# A nanobody against a DUF2489 domain-containing protein

The target was a DUF2489 domain-containing protein from Gammaproteobacteria.

Target sequence: MNASERKNITNLAQKIIDGSINIIEGCRQISSLKIEKEMRDNSDFLIIRGFESETDEYPLGIVRKNYNQESLRKLDKEIMTYLNESKPVILEACKNLIKKYGNSNV

Starting nanobody, numbered sequentially along the chain: QVQLQESGGGLVQAGGSLRLSCAASGNSVSINFMGWYRQAPGKEREFVAAIFFRGTTEYADSVKGRFTISRDNAKNTVYLQMNSLKPEDTAVYYCASLPIPYWGQGTQVTVSS

Co-folded model of the target and the binder:
Amino acid sequence: MNASERKNITNLAQKIIDGSINIIEGCRQISSLKIEKEMRDNSDFLIIRGFESETDEYPLGIVRKNYNQESLRKLDKEIMTYLNESKPVILEACKNLIKKYGNSNV
Amino acid sequence: QVQLQESGGGLVQAGGSLRLSCAASGNSVSINFMGWYRQAPGKEREFVAAIFFRGTTEYADSVKGRFTISRDNAKNTVYLQMNSLKPEDTAVYYCASLPIPYWGQGTQVTVSS
């Protein structure tokens, strides 16, 4: 994996940790990266992919305009329950990715 | 404080099957994010399978199609069904809560040719 790919992953992971990107959106962006087989089998990446898969239907941004308010309220409540359980798992996976791929200097 | 106890390992002929179990106990234990890992002699511990909050599963490429992870929340237990076993699957198998640091003690699986 080249230095540009490592930087992209670690930047996204850090933004998730800092809260500067929505955690669901950040995981969507990490999951969309085209990466080599070694990274695809990395357990921290697989954790993020699993979370992305379980949240891929949750409406973010402008897509929310396509939903009535009652539907959004229910979806938001459901996702908050999920996030209470999943957020610590995702944050730790992000920290591990930074440890593994953020140390690319000699 | 969490305890994970693996069971179901053993000696099996190539092509055979085993079902591993991971019973979780202790305070604040959640089996909503659980994984199986394995370590063969002289190798690093490697990811095998994971199961997530809503039941999504992920597998290492080397076991995909042959292994199935599942969960029984009523029994607080996670399973790994291993079919079409190969000598290369020989390892100590560990379950883990995600995020790691909670590991079980491991169960030996030996696949003879």

All structures and binding effects here were computed, and only experiments could confirm them.

## CDR2 and CDR1 on the target's helices

The first design combined Phe52→Leu + Glu58→Ser in the nanobody's CDR2. Phe52 had rested on the target's Ile47 and Gly50, and Glu58 on its Leu46. By the score, the pair was superior to the starting nanobody, and it became the parent, the design on which further substitutions were made. Leu52 kept only the Gly50 contact, while Ser58 hydrogen-bonded to the backbone of Leu46. That bond may have helped, as may removing a negative charge near an acidic surface, but neither substitution was tested alone.

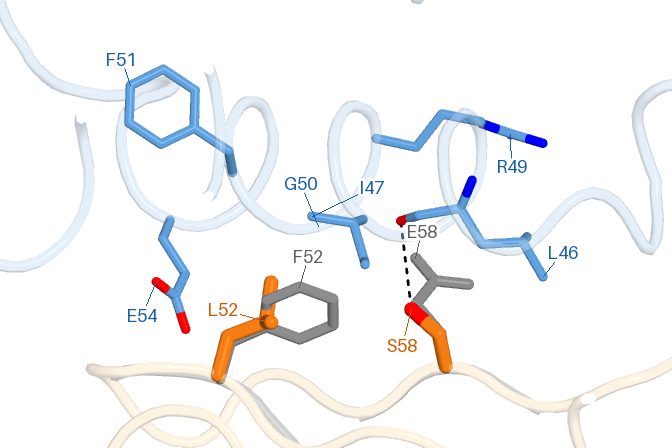
Phe52→Leu + Glu58→Ser near target Leu46, Ile47 and Gly50, with old side chains gray, new ones orange and target residues blue. In every panel, a dashed line is a polar contact in that particular model; the text counts only contacts that most of the models share.

Next came Phe33→Val + Thr56→Val. Phe33, in CDR1, had lain across the target's Glu85, Ser86 and Val89. Thr56, in CDR2, had touched target Gly50 and Glu54, hydrogen-bonding to Glu54 through both backbone and side chain. This design was far inferior to the parent and could not be placed reliably on the target. Losing either the broad ring or the hydroxyl could have been responsible.

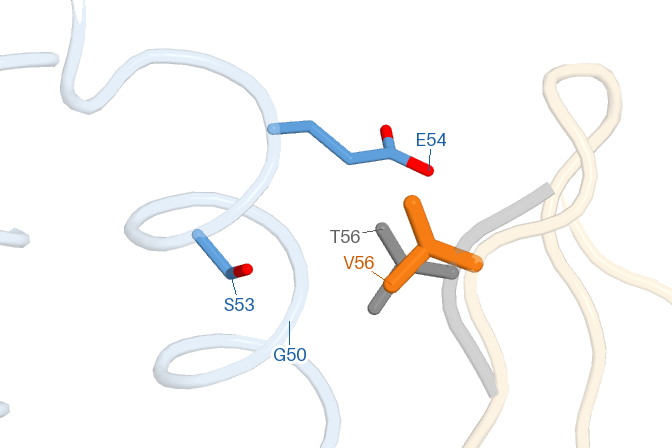
Thr56→Val laid onto the parent's pose, beside target Gly50, Ser53 and Glu54.

Phe53→Pro + Thr56→Val paired the same valine with a change to the CDR2 ring that sat against target Tyr82 and Glu85. The score put it well below the parent. Pro53 reached only Tyr82, and the nanobody's Phe33 traded target Glu85 for Ile47. Val56 touched Gly50, Ser53 and Glu54 and kept its backbone hydrogen bond, but had no side-chain bond to offer. Proline's constraint on the loop may have added to the cost.

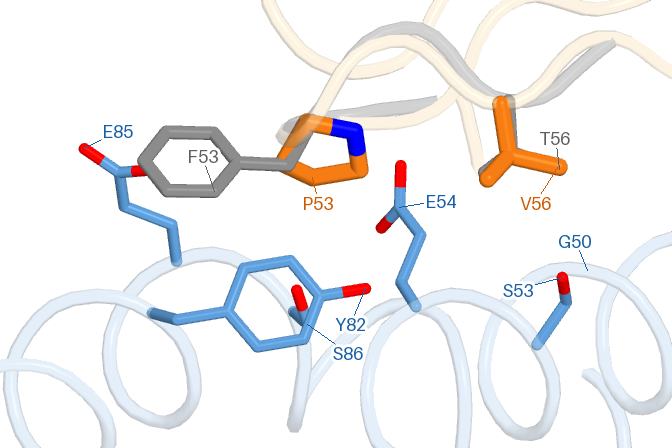
Phe53→Pro + Thr56→Val with target Gly50, Ser53, Glu54, Tyr82 and Glu85.

Thr56→Val was then made alone, replacing the hydroxyl that bonded to target Glu54 with a methyl group. It was markedly inferior by the score, with no dependable binding mode. Valine and threonine are almost the same shape, so the hydroxyl probably mattered: without it, the Glu54 carboxylate would face a nonpolar group. This substitution was damaging enough that the two preceding designs said little about their other changes.

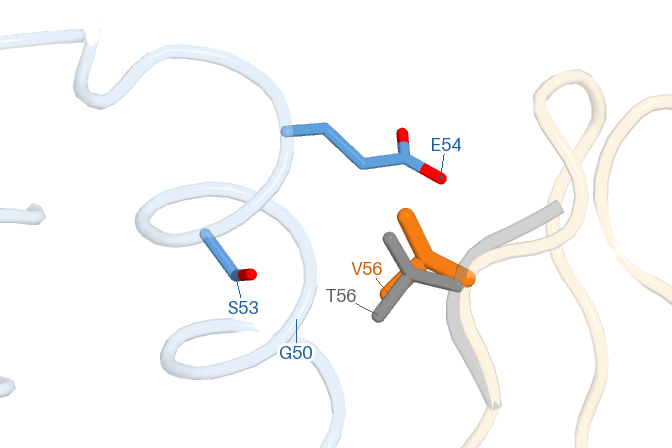
Thr56→Val superimposed on the parent's pose, with target Gly50, Ser53 and Glu54.

## CDR3 and CDR1 near Val89 and Glu85

In CDR3, Leu98→Asn altered a side chain that leaned on the target's Val89. The result was far inferior to the parent, and the model settled on no convincing complex. Asparagine is close to leucine in size, but its amide needs hydrogen-bond partners, which a valine side chain cannot supply.

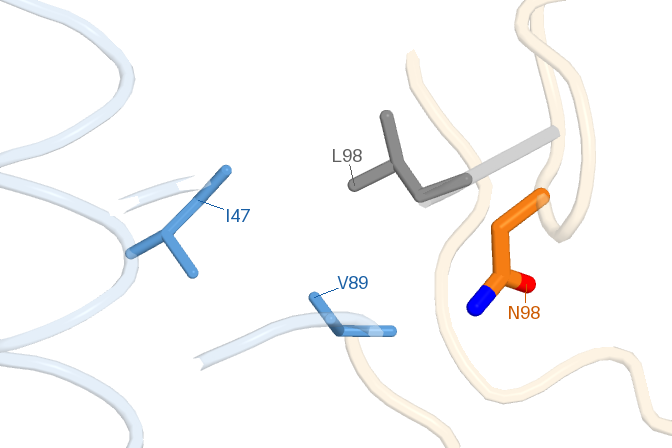
Leu98→Asn laid onto the parent's pose, near target Ile47 and Val89.

Ile31→Thr changed a CDR1 residue that had no consistent contact with the target. By the score, it was inferior by a wide margin. Thr31 only grazed target Glu85, while the nanobody's Phe33 exchanged Glu85 for Ile47 and its Leu98 lost Val89. The direct contacts of position 31 did not explain this, though isoleucine may have supported the loop that presents Phe33.

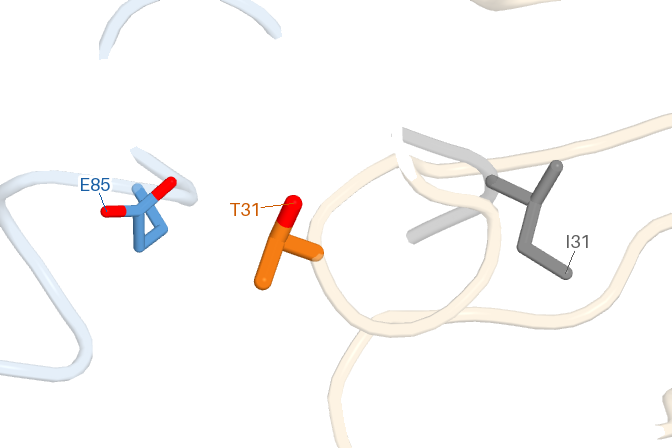
Ile31→Thr near target Glu85, with the earlier nanobody laid onto the new pose.

## CDR2 from Gly50 to Tyr82

Leu52→Tyr + Thr56→Lys replaced the leucine over target Gly50 and the threonine bonded to target Glu54. The score ranked this design inferior to the parent. Tyr52 lay against Leu46 and Gly50 and hydrogen-bonded to the Leu46 backbone. Lys56 bonded to Ser53 and kept the backbone bond to Glu54, but formed no salt bridge with it, and the nanobody's Phe53 gained a backbone bond to Glu54.

Against those gains, the nanobody's Ser58 lost its bond to Leu46, Phe47 left Ser43, and Phe33 left Glu85. The new hydrogen bonds apparently did not make up for the contacts they displaced, although the cost could not be assigned to either substitution.

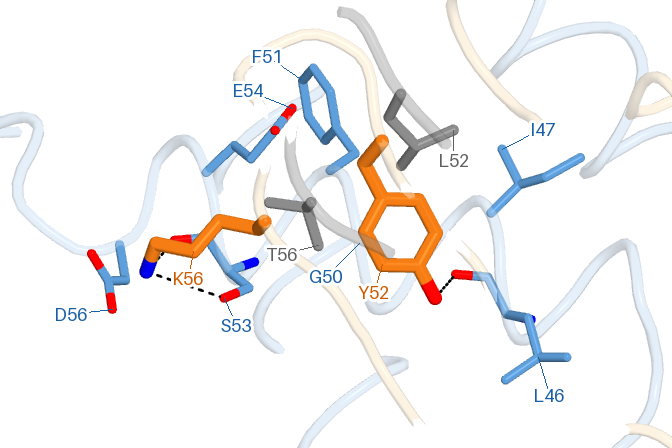
Leu52→Tyr + Thr56→Lys with target Leu46, Gly50, Ser53 and Glu54.

Phe53→Tyr added a single hydroxyl to the ring lying on target Tyr82 and Glu85. This proved greatly inferior by the score, and no trustworthy pose emerged. The ring's tip may have had no room for an oxygen, or no partner for it, but without a reliable structure that remained a guess.

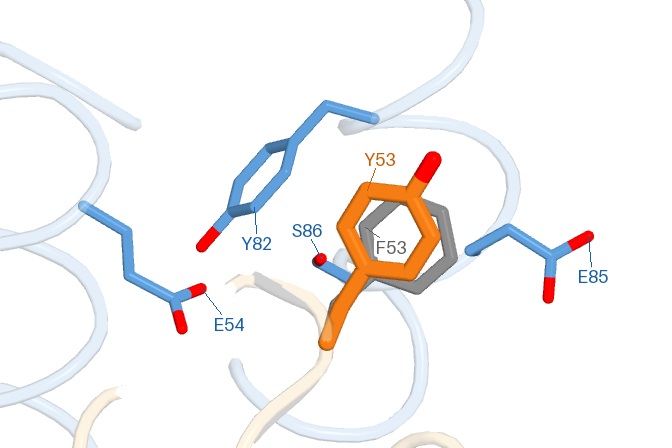
Phe53→Tyr laid onto the parent's pose, among target Glu54, Tyr82, Glu85 and Ser86.

## The nonpolar contacts at Val89 and Gly50

Phe33→Gly + Leu98→Pro changed two nanobody residues that met target Val89, with Phe33 also covering Glu85 and Ser86. The design was far inferior to the parent, and its position on the target was uncertain. Together the substitutions removed much nonpolar surface, and both could have altered the shape of their loops.

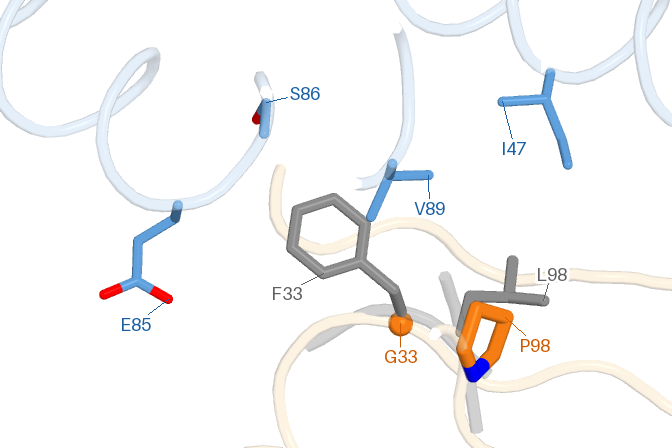
Phe33→Gly + Leu98→Pro on the parent's pose, with target Ile47, Glu85, Ser86 and Val89.

Leu98→Trp put a large aromatic group where leucine had touched target Val89. By the score it was inferior, though less severely than asparagine had been. Trp98 reached both Ile47 and Val89. The nanobody's Asn32 gained a hydrogen bond to target Glu85, and its framework Tyr37 met and bonded to Ser43, while its Asp61 lost a backbone bond to Asp41. The mostly added contacts did not account for the decline. Perhaps the indole suited the site's nonpolar character but was too bulky to fit without shifting the nanobody.

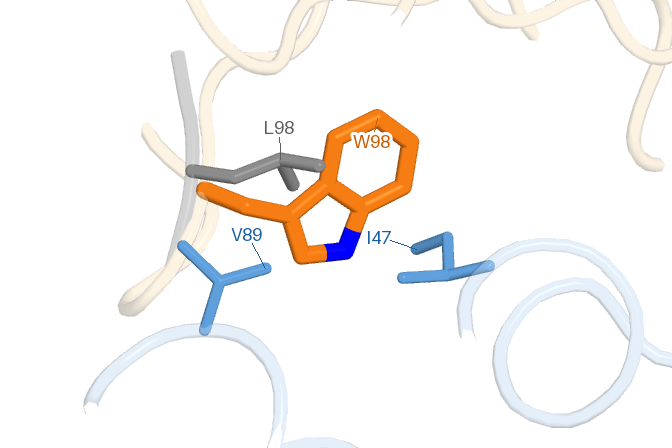
Leu98→Trp beside target Ile47 and Val89.

Phe33→Thr + Leu52→His introduced polar groups in place of the ring on target Glu85, Ser86 and Val89 and the leucine on Gly50. The score placed it far beneath the parent, and no credible arrangement of the two proteins was found. Either site might have suffered from burying a polar group, and threonine could also cover much less than phenylalanine.

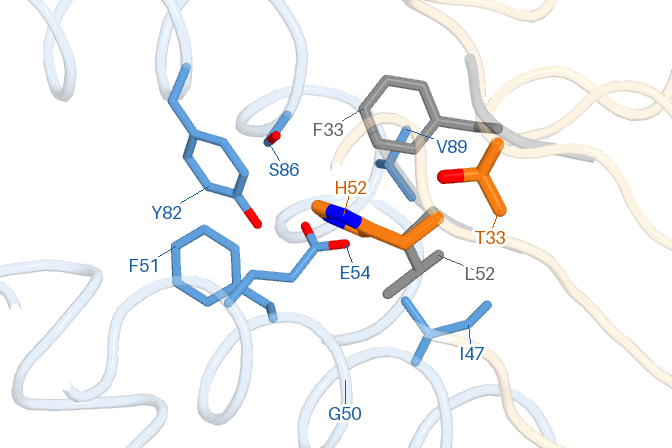
Phe33→Thr + Leu52→His laid onto the parent's pose, with target Ile47, Gly50, Ser86 and Val89.

Leu98→Asp brought a negative charge to the position facing target Val89. It was much inferior by the score and gave no reliable pose. A carboxylate is costly to strip of water, and the target's nearby Glu92 may have repelled it. Like the asparagine result, this suggested that position 98 needed a nonpolar side chain.

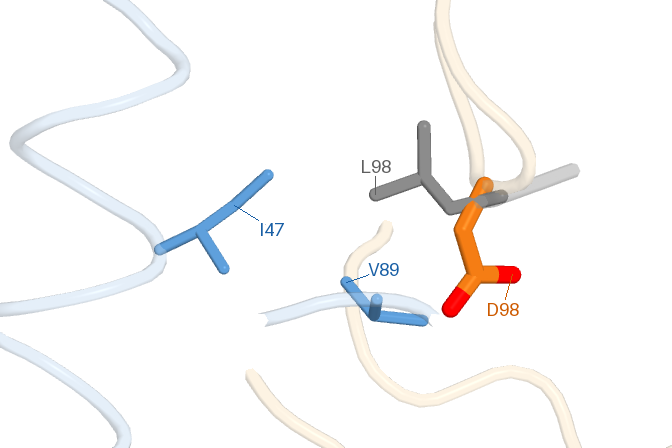
Leu98→Asp with target Ile47 and Val89.

Leu52→Ile moved the branch point of the side chain lying over target Gly50. The design was strongly inferior to the parent. Ile52 touched Glu54 as well as Gly50, but the nanobody's Ser58 now merely rested on Leu46 without its hydrogen bond. Phe33 also lost target Glu85, and Asp61 its backbone bond to Asp41. Glycine lets a partner come very close to a helix, so branching next to the nanobody's backbone may have spoiled a snug fit and disturbed contacts farther away.

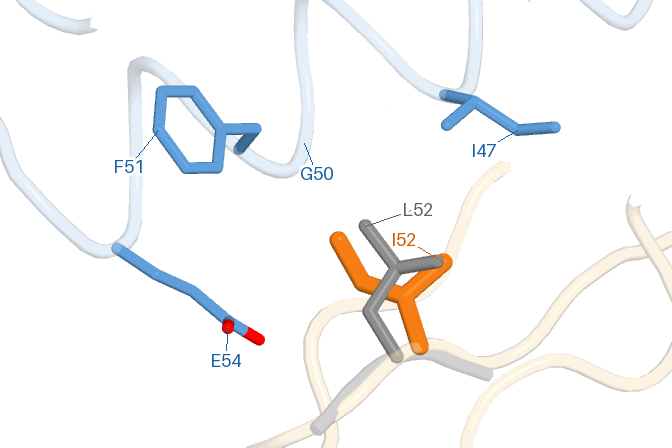
Leu52→Ile among target Ile47, Gly50, Phe51 and Glu54.

Asn32→Ser + Phe33→Ala shortened two CDR1 neighbours, one that brushed target Glu85 and one that spanned Glu85, Ser86 and Val89. By the score, this was far inferior. Ser32 still skimmed Glu85, whereas Ala33 retained only a faint contact with Val89. The missing ring was the likelier cause, although Phe33 was never changed alone.

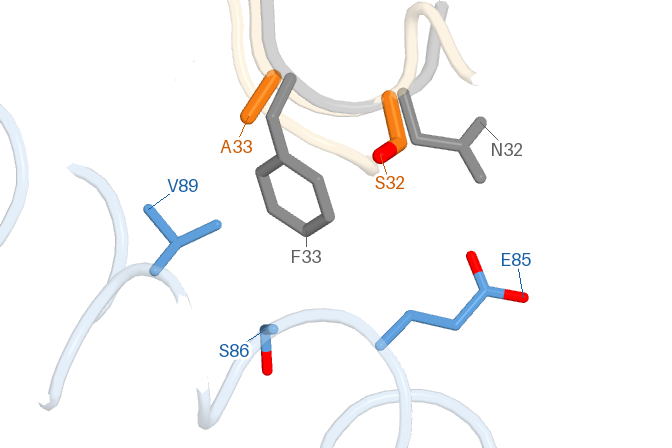
Asn32→Ser + Phe33→Ala near target Glu85, Ser86 and Val89.

## The stretch from Leu46 to Glu54

Ser58→Gln lengthened the CDR2 side chain that hydrogen-bonded to the backbone of target Leu46. It was superior by the score and became the new parent. Gln58 preserved that bond and also lay against Leu46 and Gly50. Glutamine probably combined the reach of the original glutamate with a hydrogen-bond donor, which serine had and a charged glutamate lacked.

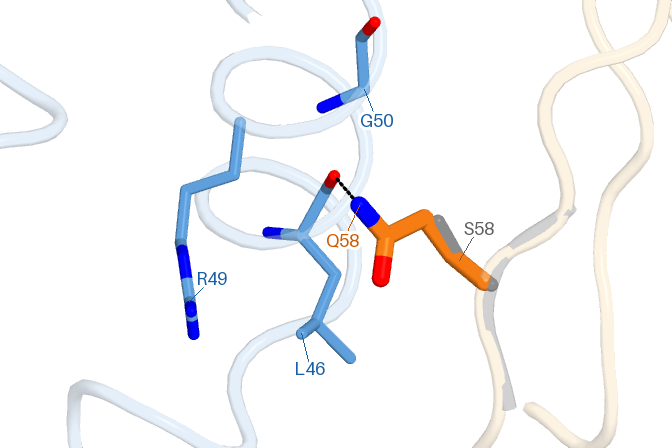
Ser58→Gln with target Leu46, Arg49 and Gly50.

On this parent, Thr56→Val + Leu98→Asn replaced the threonine bonded to target Glu54 and the leucine, which now touched both Ile47 and Val89. The combination was far inferior by the score and could not be positioned with any certainty. Each substitution had been damaging alone, and Gln58 did not compensate for the pair.

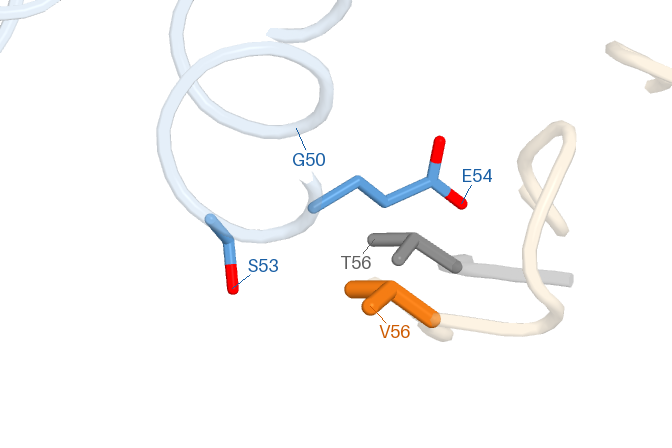
Thr56→Val beside target Gly50, Ser53 and Glu54.

## What the target wants from a binder

The best design carried Phe52→Leu + Glu58→Gln. It was far superior to the starting nanobody by the score, and its interface was predicted with confidence.

Final nanobody: QVQLQESGGGLVQAGGSLRLSCAASGNSVSINFMGWYRQAPGKEREFVAAILFRGTTQYADSVKGRFTISRDNAKNTVYLQMNSLKPEDTAVYYCASLPIPYWGQGTQVTVSS

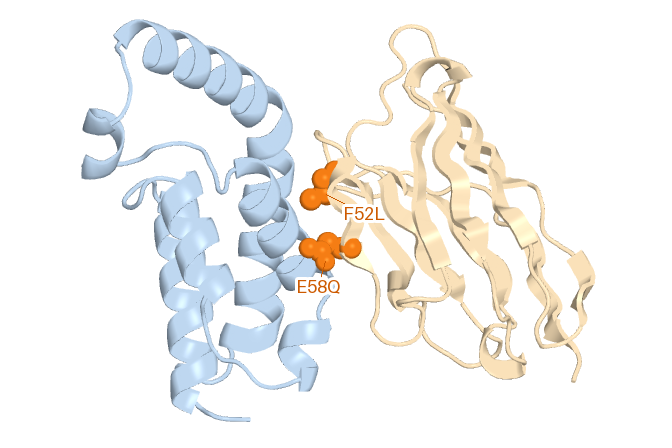
The final complex, target pale blue and nanobody pale orange, with side chains that differ from the start as orange spheres.

The predictions favored a close fit of CDR2 along the target's Leu46 to Glu54 stretch. That meant leucine at nanobody position 52 over Gly50, a long, neutral hydrogen-bond donor at 58 for the Leu46 backbone, and threonine's hydroxyl at 56 for Glu54. The backbones of the nanobody's Arg54, Gly55 and Thr56 also bonded to Glu54, making it the polar centre of the interface.

Elsewhere, the predictions favored nonpolar cover: the nanobody's Phe53 on target Tyr82 and Glu85, its Leu98 on Ile47 and Val89, and, on less direct evidence, its Phe33 across Glu85, Ser86 and Val89. Nanobody Phe47 on target Ser43 and Leu46, and Pro99 on Pro88, Val89 and Glu92, added contacts but were never varied.

The predictions argued against polar or oversized side chains at nanobody position 98, isoleucine at 52, tyrosine at 53, valine at 56 and threonine at 31. Even conservative substitutions could carry a large predicted cost, and extra contacts did not by themselves make a design superior.